# A minibinder against ribosomal silencing factor RsfS

The target was RsfS from Peptostreptococcaceae, a member of a protein family that keeps ribosomal subunits from joining. The site spanned a β-sheet face, its neighbouring loops and a helical stretch. All structures and binding outcomes here were computed, not measured.

Target sequence: MNELKTIISAIKDKLGENIVILDIKKVSTISEYFIIASADNERKVSAIAKNVEDEMKNISYFAYSKEGYDTQKWIVLDYGECIVHIFKNEERAFYDLERLWKDAPYIDIDTILA

Starting binder, 79 residues: MKVEELKKKLEKEMEEEAKKEGVDVEEVKKELEKEREVLEEYYEMFAKAKDPEDKPITEFLLRKAFDRTIERIAARRNQ

Predicted structure:
């Protein structure tokens, strides 16, 4: 859970909104967790994603790949078992990524941060 | 690029990667069938992308799902 705590704290530090953690281990091979958050403009989206990278670097975790920094409307950071999605609010509603995982357990953010 | 073209491209890449890793392509297809519904939703997101620059993101998610499936099968063969 150290990765999750670091990711969530980094998102909160830059005022990421509506943070959700989906435990997708039983429903997908892609990773164990999706972390999804949003912000109301491209600059905030980028700042959140950069802070996640910085804080993960502090615990020696480096993204295997990154997508979306060109537009800053949907940035994906791939940490292997954790995939971080930072959306601009409009794009989050449009793609409705959470709908895909309706059967996946949500993890309580307060439990992670405690 | 159309969704059907993407499907053909990604299937070819998956077959090449599976062979490179010594993994049975049919076993990969069988495992991917278990999450077919999610994969089809990623293809739909590609097709309806609000911004063309979102297409590489959805393509990445598809490719990662394929690559992780190959990795997991390969890991089982090493046990």
């Amino acid at each position: 859970m150290n990765e999750l705590k670091t990711i969530i704290s980094a998102i909160k530090d830059k005022l990421g909104e509506n943070i959700v953690i989906l435990d997708i281990k039983k429903v997908s091979t892609i990773s164990e967790y999706f972390i999804i958050a949003s912000a109301d403009n491209e600059r905030k989206v980028s700042a959140i994603a950069k802070n996640v990278e910085d804080e993960m670097k502090n615990i020696s975790y480096f993204a295997y790949s990154k997508e979306g920094y060109d537009t800053q409307k949907w940035i994906v950071l791939d940490y292997g078992e954790c995939i971080v999605h930072i959306f601009k609010n409009e794009e989050r509603a449009f793609y409705d990524l959470e709908r895909l995982w309706k059967d996946a357990p949500y993890i309580d953010i307060d439990t992670i941060l405690a | 690029m159309k969704v059907e073209e993407l499907k053909k491209k990604l299937e070819k890449e998956m077959e090449e990667e599976a062979k490179k890793e010594g993994v049975d392509v049919e076993e990969v297809k069988k495992e991917l069938e278990k999450e077919r519904e999610v994969l089809e939703e990623y293809y739909e997101m590609f097709a309806k992308a609000k911004d063309p620059e979102d297409k590489p993101i959805t393509e990445f998610l598809l490719r990662k799902a394929f690559d992780r499936t190959i990795e997991r099968i390969a890991a089982r063969r090493n046990q």

Each step edited the working design, meaning the best so far, and was compared with it.

## The surface around target Ile30 and Trp101

Step 1, Ala65 to Leu in binder helix 3, was predicted to stabilize the complex. Alanine had only grazed target Thr29 and Ile30, whereas leucine rested against both, probably filling spare room beside that loop. The edit was kept.

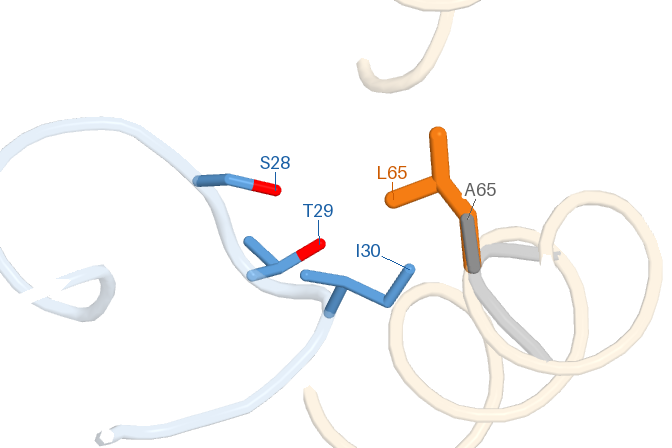
Ala65 to Leu beside target Ser28, Thr29 and Ile30, with the old side chain gray, the new one orange and target residues blue. Throughout, dashed lines are the polar contacts of just the one model drawn; the description keeps to bonds found in a majority of the models.

Step 2 combined Lys7 to Ala in helix 1 with Tyr42 to Phe in helix 2, and predicted affinity increased. Position 7 had no lasting target contact either way. Phe42 gave up tyrosine's hydrogen bond to target Trp101, stayed against Leu100 and Trp101, and also reached Ile30. A ring without a hydroxyl may suit this nonpolar patch, though neither edit was tried alone. Both were carried forward.

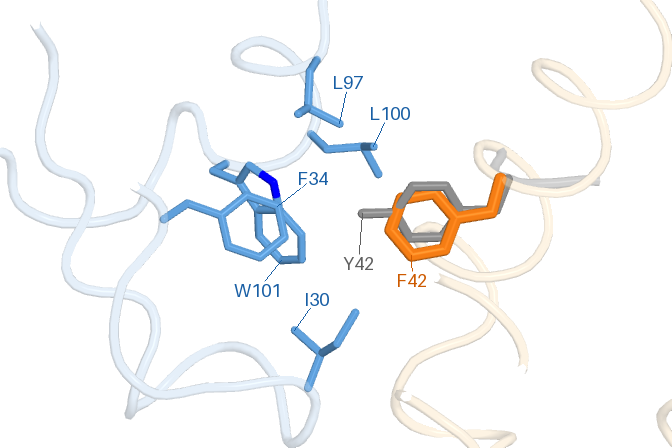
Tyr42 to Phe among target Ile30, Leu100 and Trp101.

Step 3, Val38 to Ile in helix 2, left predicted affinity about the same. Either side chain lay against target Trp101, so the extra carbon seemed to add little. Valine stayed.

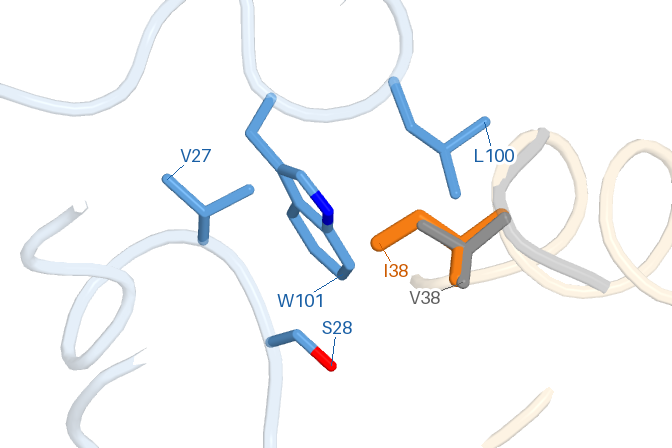
Val38 to Ile near target Val27, Leu100 and Trp101.

With Leu61 to Phe in helix 3, step 4 made the modelled interface deteriorate sharply. The ring kept leucine's contacts with target Ile30, Trp74 and His85 and added Phe34, but binder Thr58, Phe60 and Leu65 lost touch with target Trp74, Ser65 and Thr29, respectively. Its bulk may have disturbed the seating of the helix, and the edit was dropped.

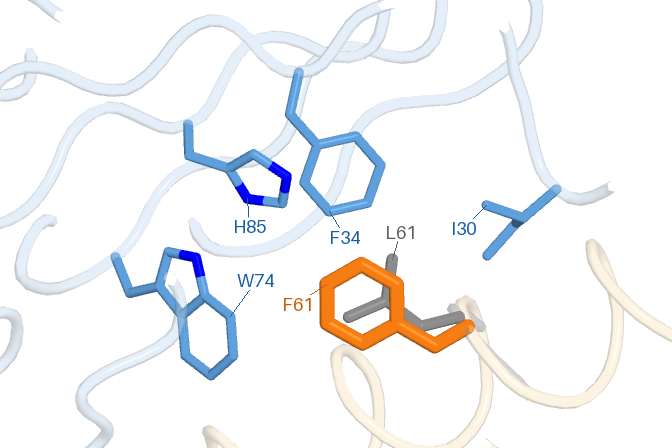
Leu61 to Phe among target Ile30, Phe34, Trp74 and His85.

## The binder's loop and its flanking helices

Step 5 paired Lys50 to His, in the loop, with Leu65 to Ile, giving what was expected to be a weaker binder. Lysine's salt bridges to target Glu90 and Glu91 gave way to a hydrogen bond with Glu91, while Ile65 touched target Ile30 but no longer Thr29. The loss of charge, the changed branching or both could have been responsible. Neither edit was kept.

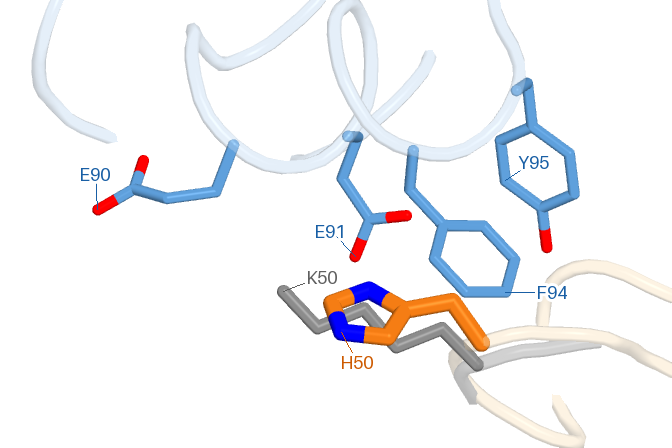
Lys50 to His beside target Glu90, Glu91, Phe94 and Tyr95.

Step 6, Glu35 to Asn in helix 2 with Asp54 to Ile in helix 3, was predicted to destabilize the complex greatly. Glu35 had hydrogen-bonded to target Ser28 and Thr29, but the shorter asparagine reached only Ser28. Ile54 lay against target Trp74 and Tyr95 but could not replace aspartate's hydrogen bond to Tyr95. Either polar loss might have mattered, and both edits were discarded.

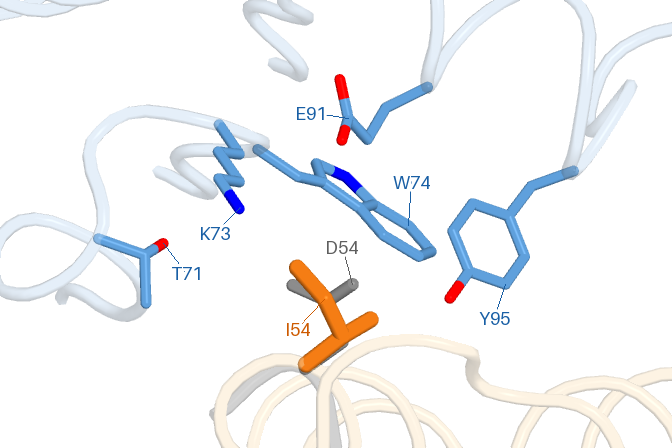
Asp54 to Ile near target Lys73, Trp74 and Tyr95.

After Glu37 to Leu in helix 2 and Ile57 to Met in helix 3, in step 7, predicted affinity decreased steeply. Position 37 made no consistent target contact before or after. Met57 retained isoleucine's contacts with target Glu67, Gly68 and Trp74 and added Val76, yet binder Phe60 parted from target Ser65, and binder Leu61 from target His85. This suggested a shifted helix, although the edits were not separated. The working design was unchanged.

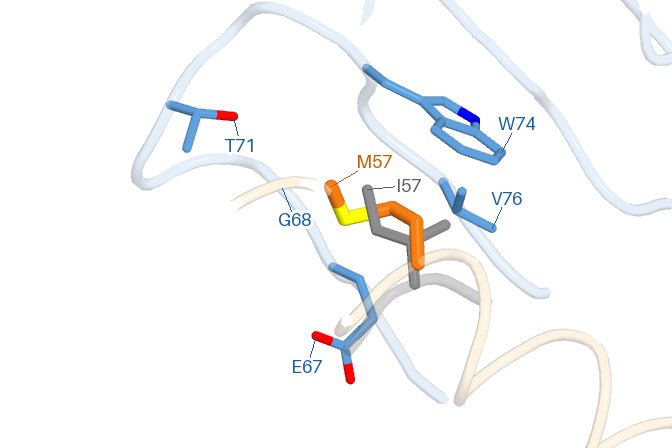
Ile57 to Met beside target Glu67, Gly68, Trp74 and Val76.

Step 8 brought Asp54 to His and Arg68 to Lys, both in helix 3, and the modelled interface held about level. His54 preserved the hydrogen bond to target Tyr95 and also touched Trp74. Lys68 preserved the salt bridge to target Glu81, though not the hydrogen bond to the Gly80 backbone. Each apparently covered much of its predecessor's role, but neither was adopted.

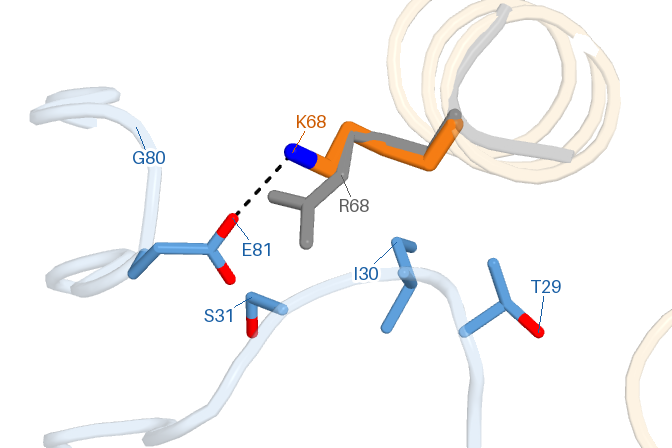
Arg68 to Lys near target Thr29, Ile30, Gly80 and Glu81.

Ile57 to Phe, alone in step 9, was expected to give a much weaker binder. The ring met the same target residues as isoleucine, but the binder's contacts with target Ser65 and His85 disappeared, as they had with methionine. Isoleucine's compact, branched shape probably let its neighbours sit closer, and it was retained.

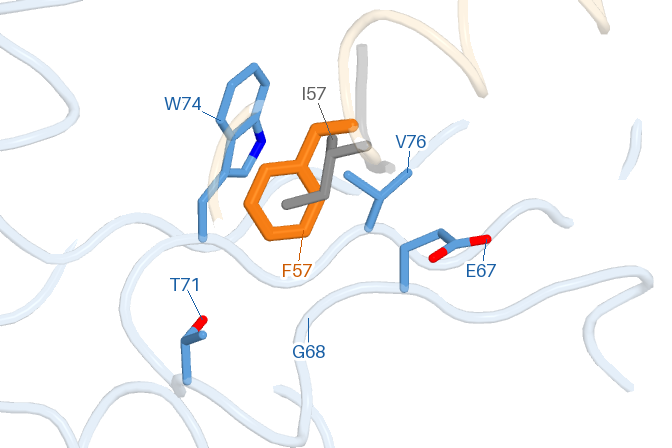
Ile57 to Phe beside target Glu67, Gly68 and Trp74.

## Charged side chains at the interface

Step 10, Lys64 to Phe in helix 3, greatly decreased predicted affinity. Both side chains lay along target Ile30, Asp78 and Ile83, but only lysine formed a salt bridge to Asp78 and a hydrogen bond to the Gly80 backbone. Binder Arg68 also lost its salt bridge to target Glu81. This acidic patch seemed to need a positive tip as well as a nonpolar stem, and lysine stayed.

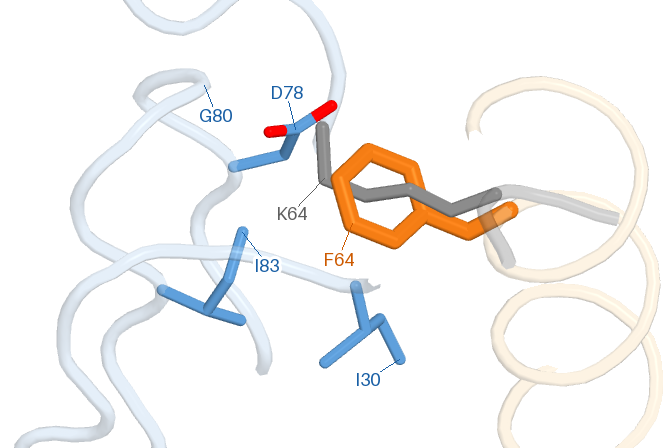
Lys64 to Phe among target Ile30, Asp78, Gly80 and Ile83.

In step 11, Arg72 to Lys, late in helix 3, made no appreciable difference to the modelled interface. Both long side chains leaned on target Thr29, apparently equally well. Arginine remained.

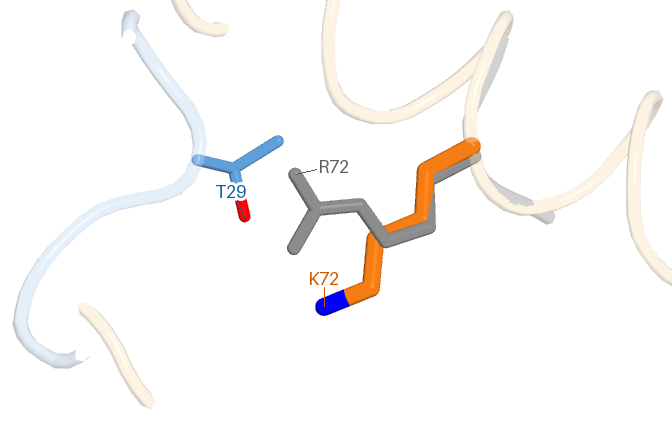
Arg72 to Lys beside target Thr29.

Step 12 joined Glu35 to Asp with Asp54 to Asn and was predicted to destabilize the complex severely. Asp35 kept the hydrogen bonds to target Ser28 and Thr29, and Asn54 the bond to target Tyr95. Binder Lys50 lost its salt bridge to target Glu90, but the contacts did not explain so large a change. The pair was dropped.

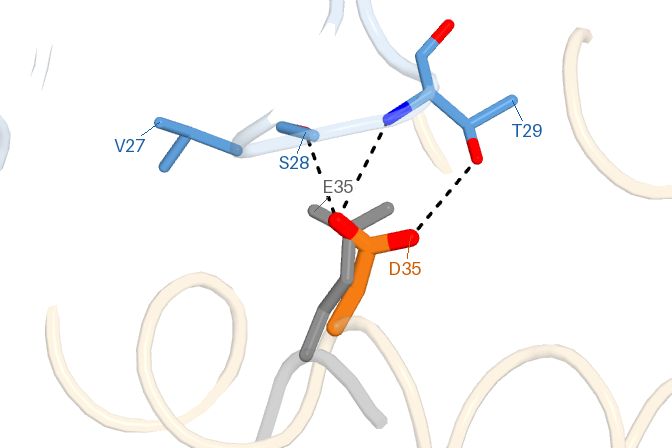
Glu35 to Asp beside target Val27, Ser28 and Thr29.

Step 13 repeated Glu35 to Asp, now with Lys50 to Glu, and the modelled interface deteriorated greatly. Asp35 again held its hydrogen bonds. Glu50 still touched target Phe94 but lost the salt bridges to Glu90 and Glu91 and the backbone hydrogen bond to Tyr95. Charge repulsion was plausible, though the shortened residue 35, shared with step 12, was also suspect. Neither edit was carried forward.

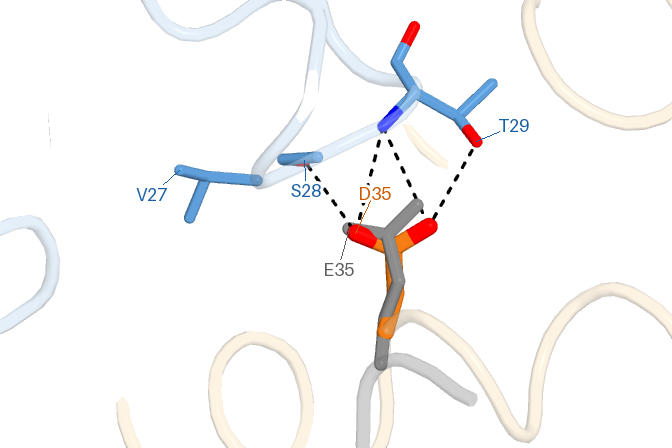
Glu35 to Asp with the target loop from Val27 to Thr29.

## Around target Trp74 and Phe94

With Pro56 to Ser and Thr58 to Ile in helix 3, step 14 improved the modelled interface. Proline had brushed target Glu67, while serine made no persistent contact. Ile58 met target Trp74 as threonine had, but offered the ring a wholly nonpolar side chain. Binder Met45 also reached that ring, and binder Glu53 gained a hydrogen bond to the target Asp70 backbone, although some contacts elsewhere lapsed. Better burial of the tryptophan or an adjustment of the helix without proline could have helped. Both edits were kept.

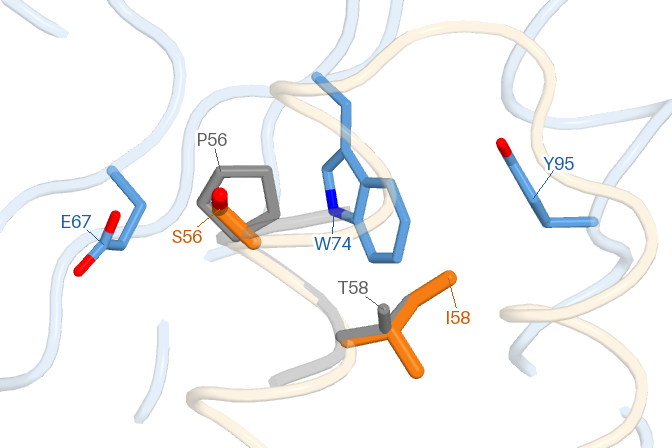
Thr58 to Ile and Pro56 to Ser near target Glu67, Trp74 and Tyr95.

Step 15, Lys48 to Arg in helix 2, left predicted affinity essentially unchanged. Packing against target Phe94 was exchanged for hydrogen bonds to the Phe94 and Tyr95 backbone, perhaps offset by the nearby positive charge of target Arg99. The edit was not adopted.

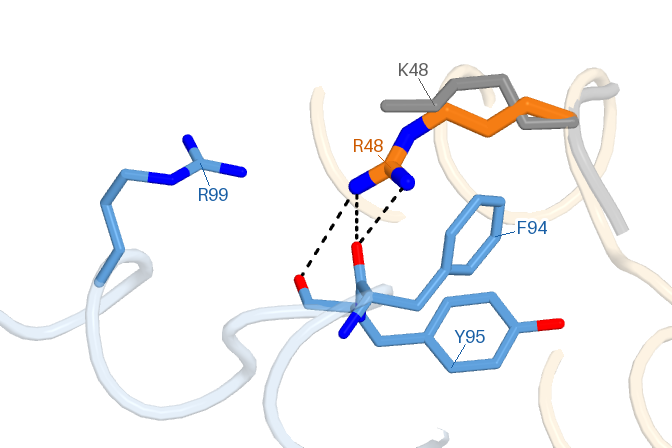
Lys48 to Arg beside target Phe94, Tyr95 and Arg99.

Step 16, Leu61 to Ala, was expected to yield a weaker binder. Alanine lost leucine's contacts with target Trp74 and His85 and scarcely reached Ile30, probably leaving a cavity. Leucine stayed.

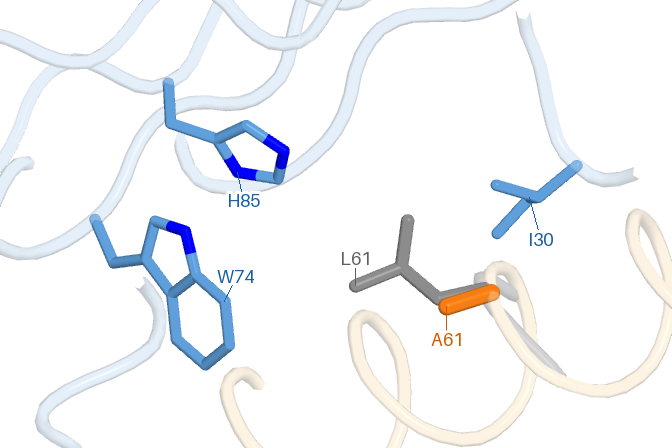
Leu61 to Ala among target Ile30, Trp74 and His85.

## The whole interface

The best design came from step 14 and carried Lys7 to Ala, Tyr42 to Phe, Pro56 to Ser, Thr58 to Ile and Ala65 to Leu. Its interface was confidently modelled, and it was expected to be a much stronger binder than the start.

Final sequence: MKVEELAKKLEKEMEEEAKKEGVDVEEVKKELEKEREVLEEFYEMFAKAKDPEDKSIIEFLLRKLFDRTIERIAARRNQ

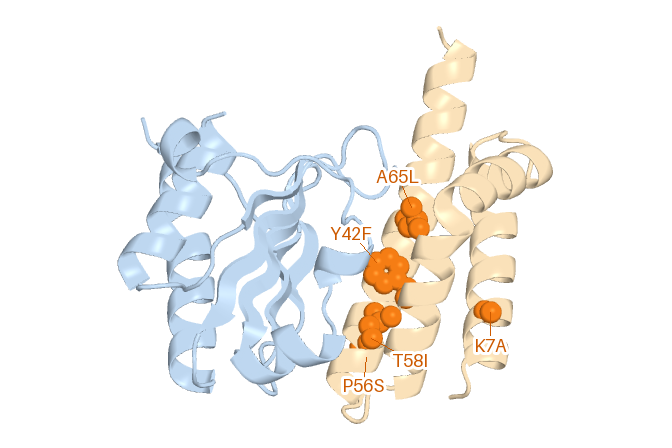
The final complex, with the target pale blue, the binder pale orange and side chains that differ from the start as orange spheres.

The predictions favored closely fitted nonpolar side chains over target Ile30 and Trp74. Single edits supported leucine at binder positions 61 and 65 and isoleucine at 57, while Phe42 and Ile58 had support only from paired edits. Aromatic rings at 57 or 61 were strongly disfavored, and alanine appeared too small at 61.

Around that core, the predictions favored binder Lys64 facing target Asp78, where a nonpolar ring was a poor substitute. Less directly, they supported glutamate at binder position 35 for target Ser28 and Thr29, a hydrogen-bonding residue at 54 for target Tyr95, and a positive charge at 68 for target Glu81. Paired edits also cautioned against shortening binder Glu35 or removing the positive charge of binder Lys50, although that lysine was not among the final contacts.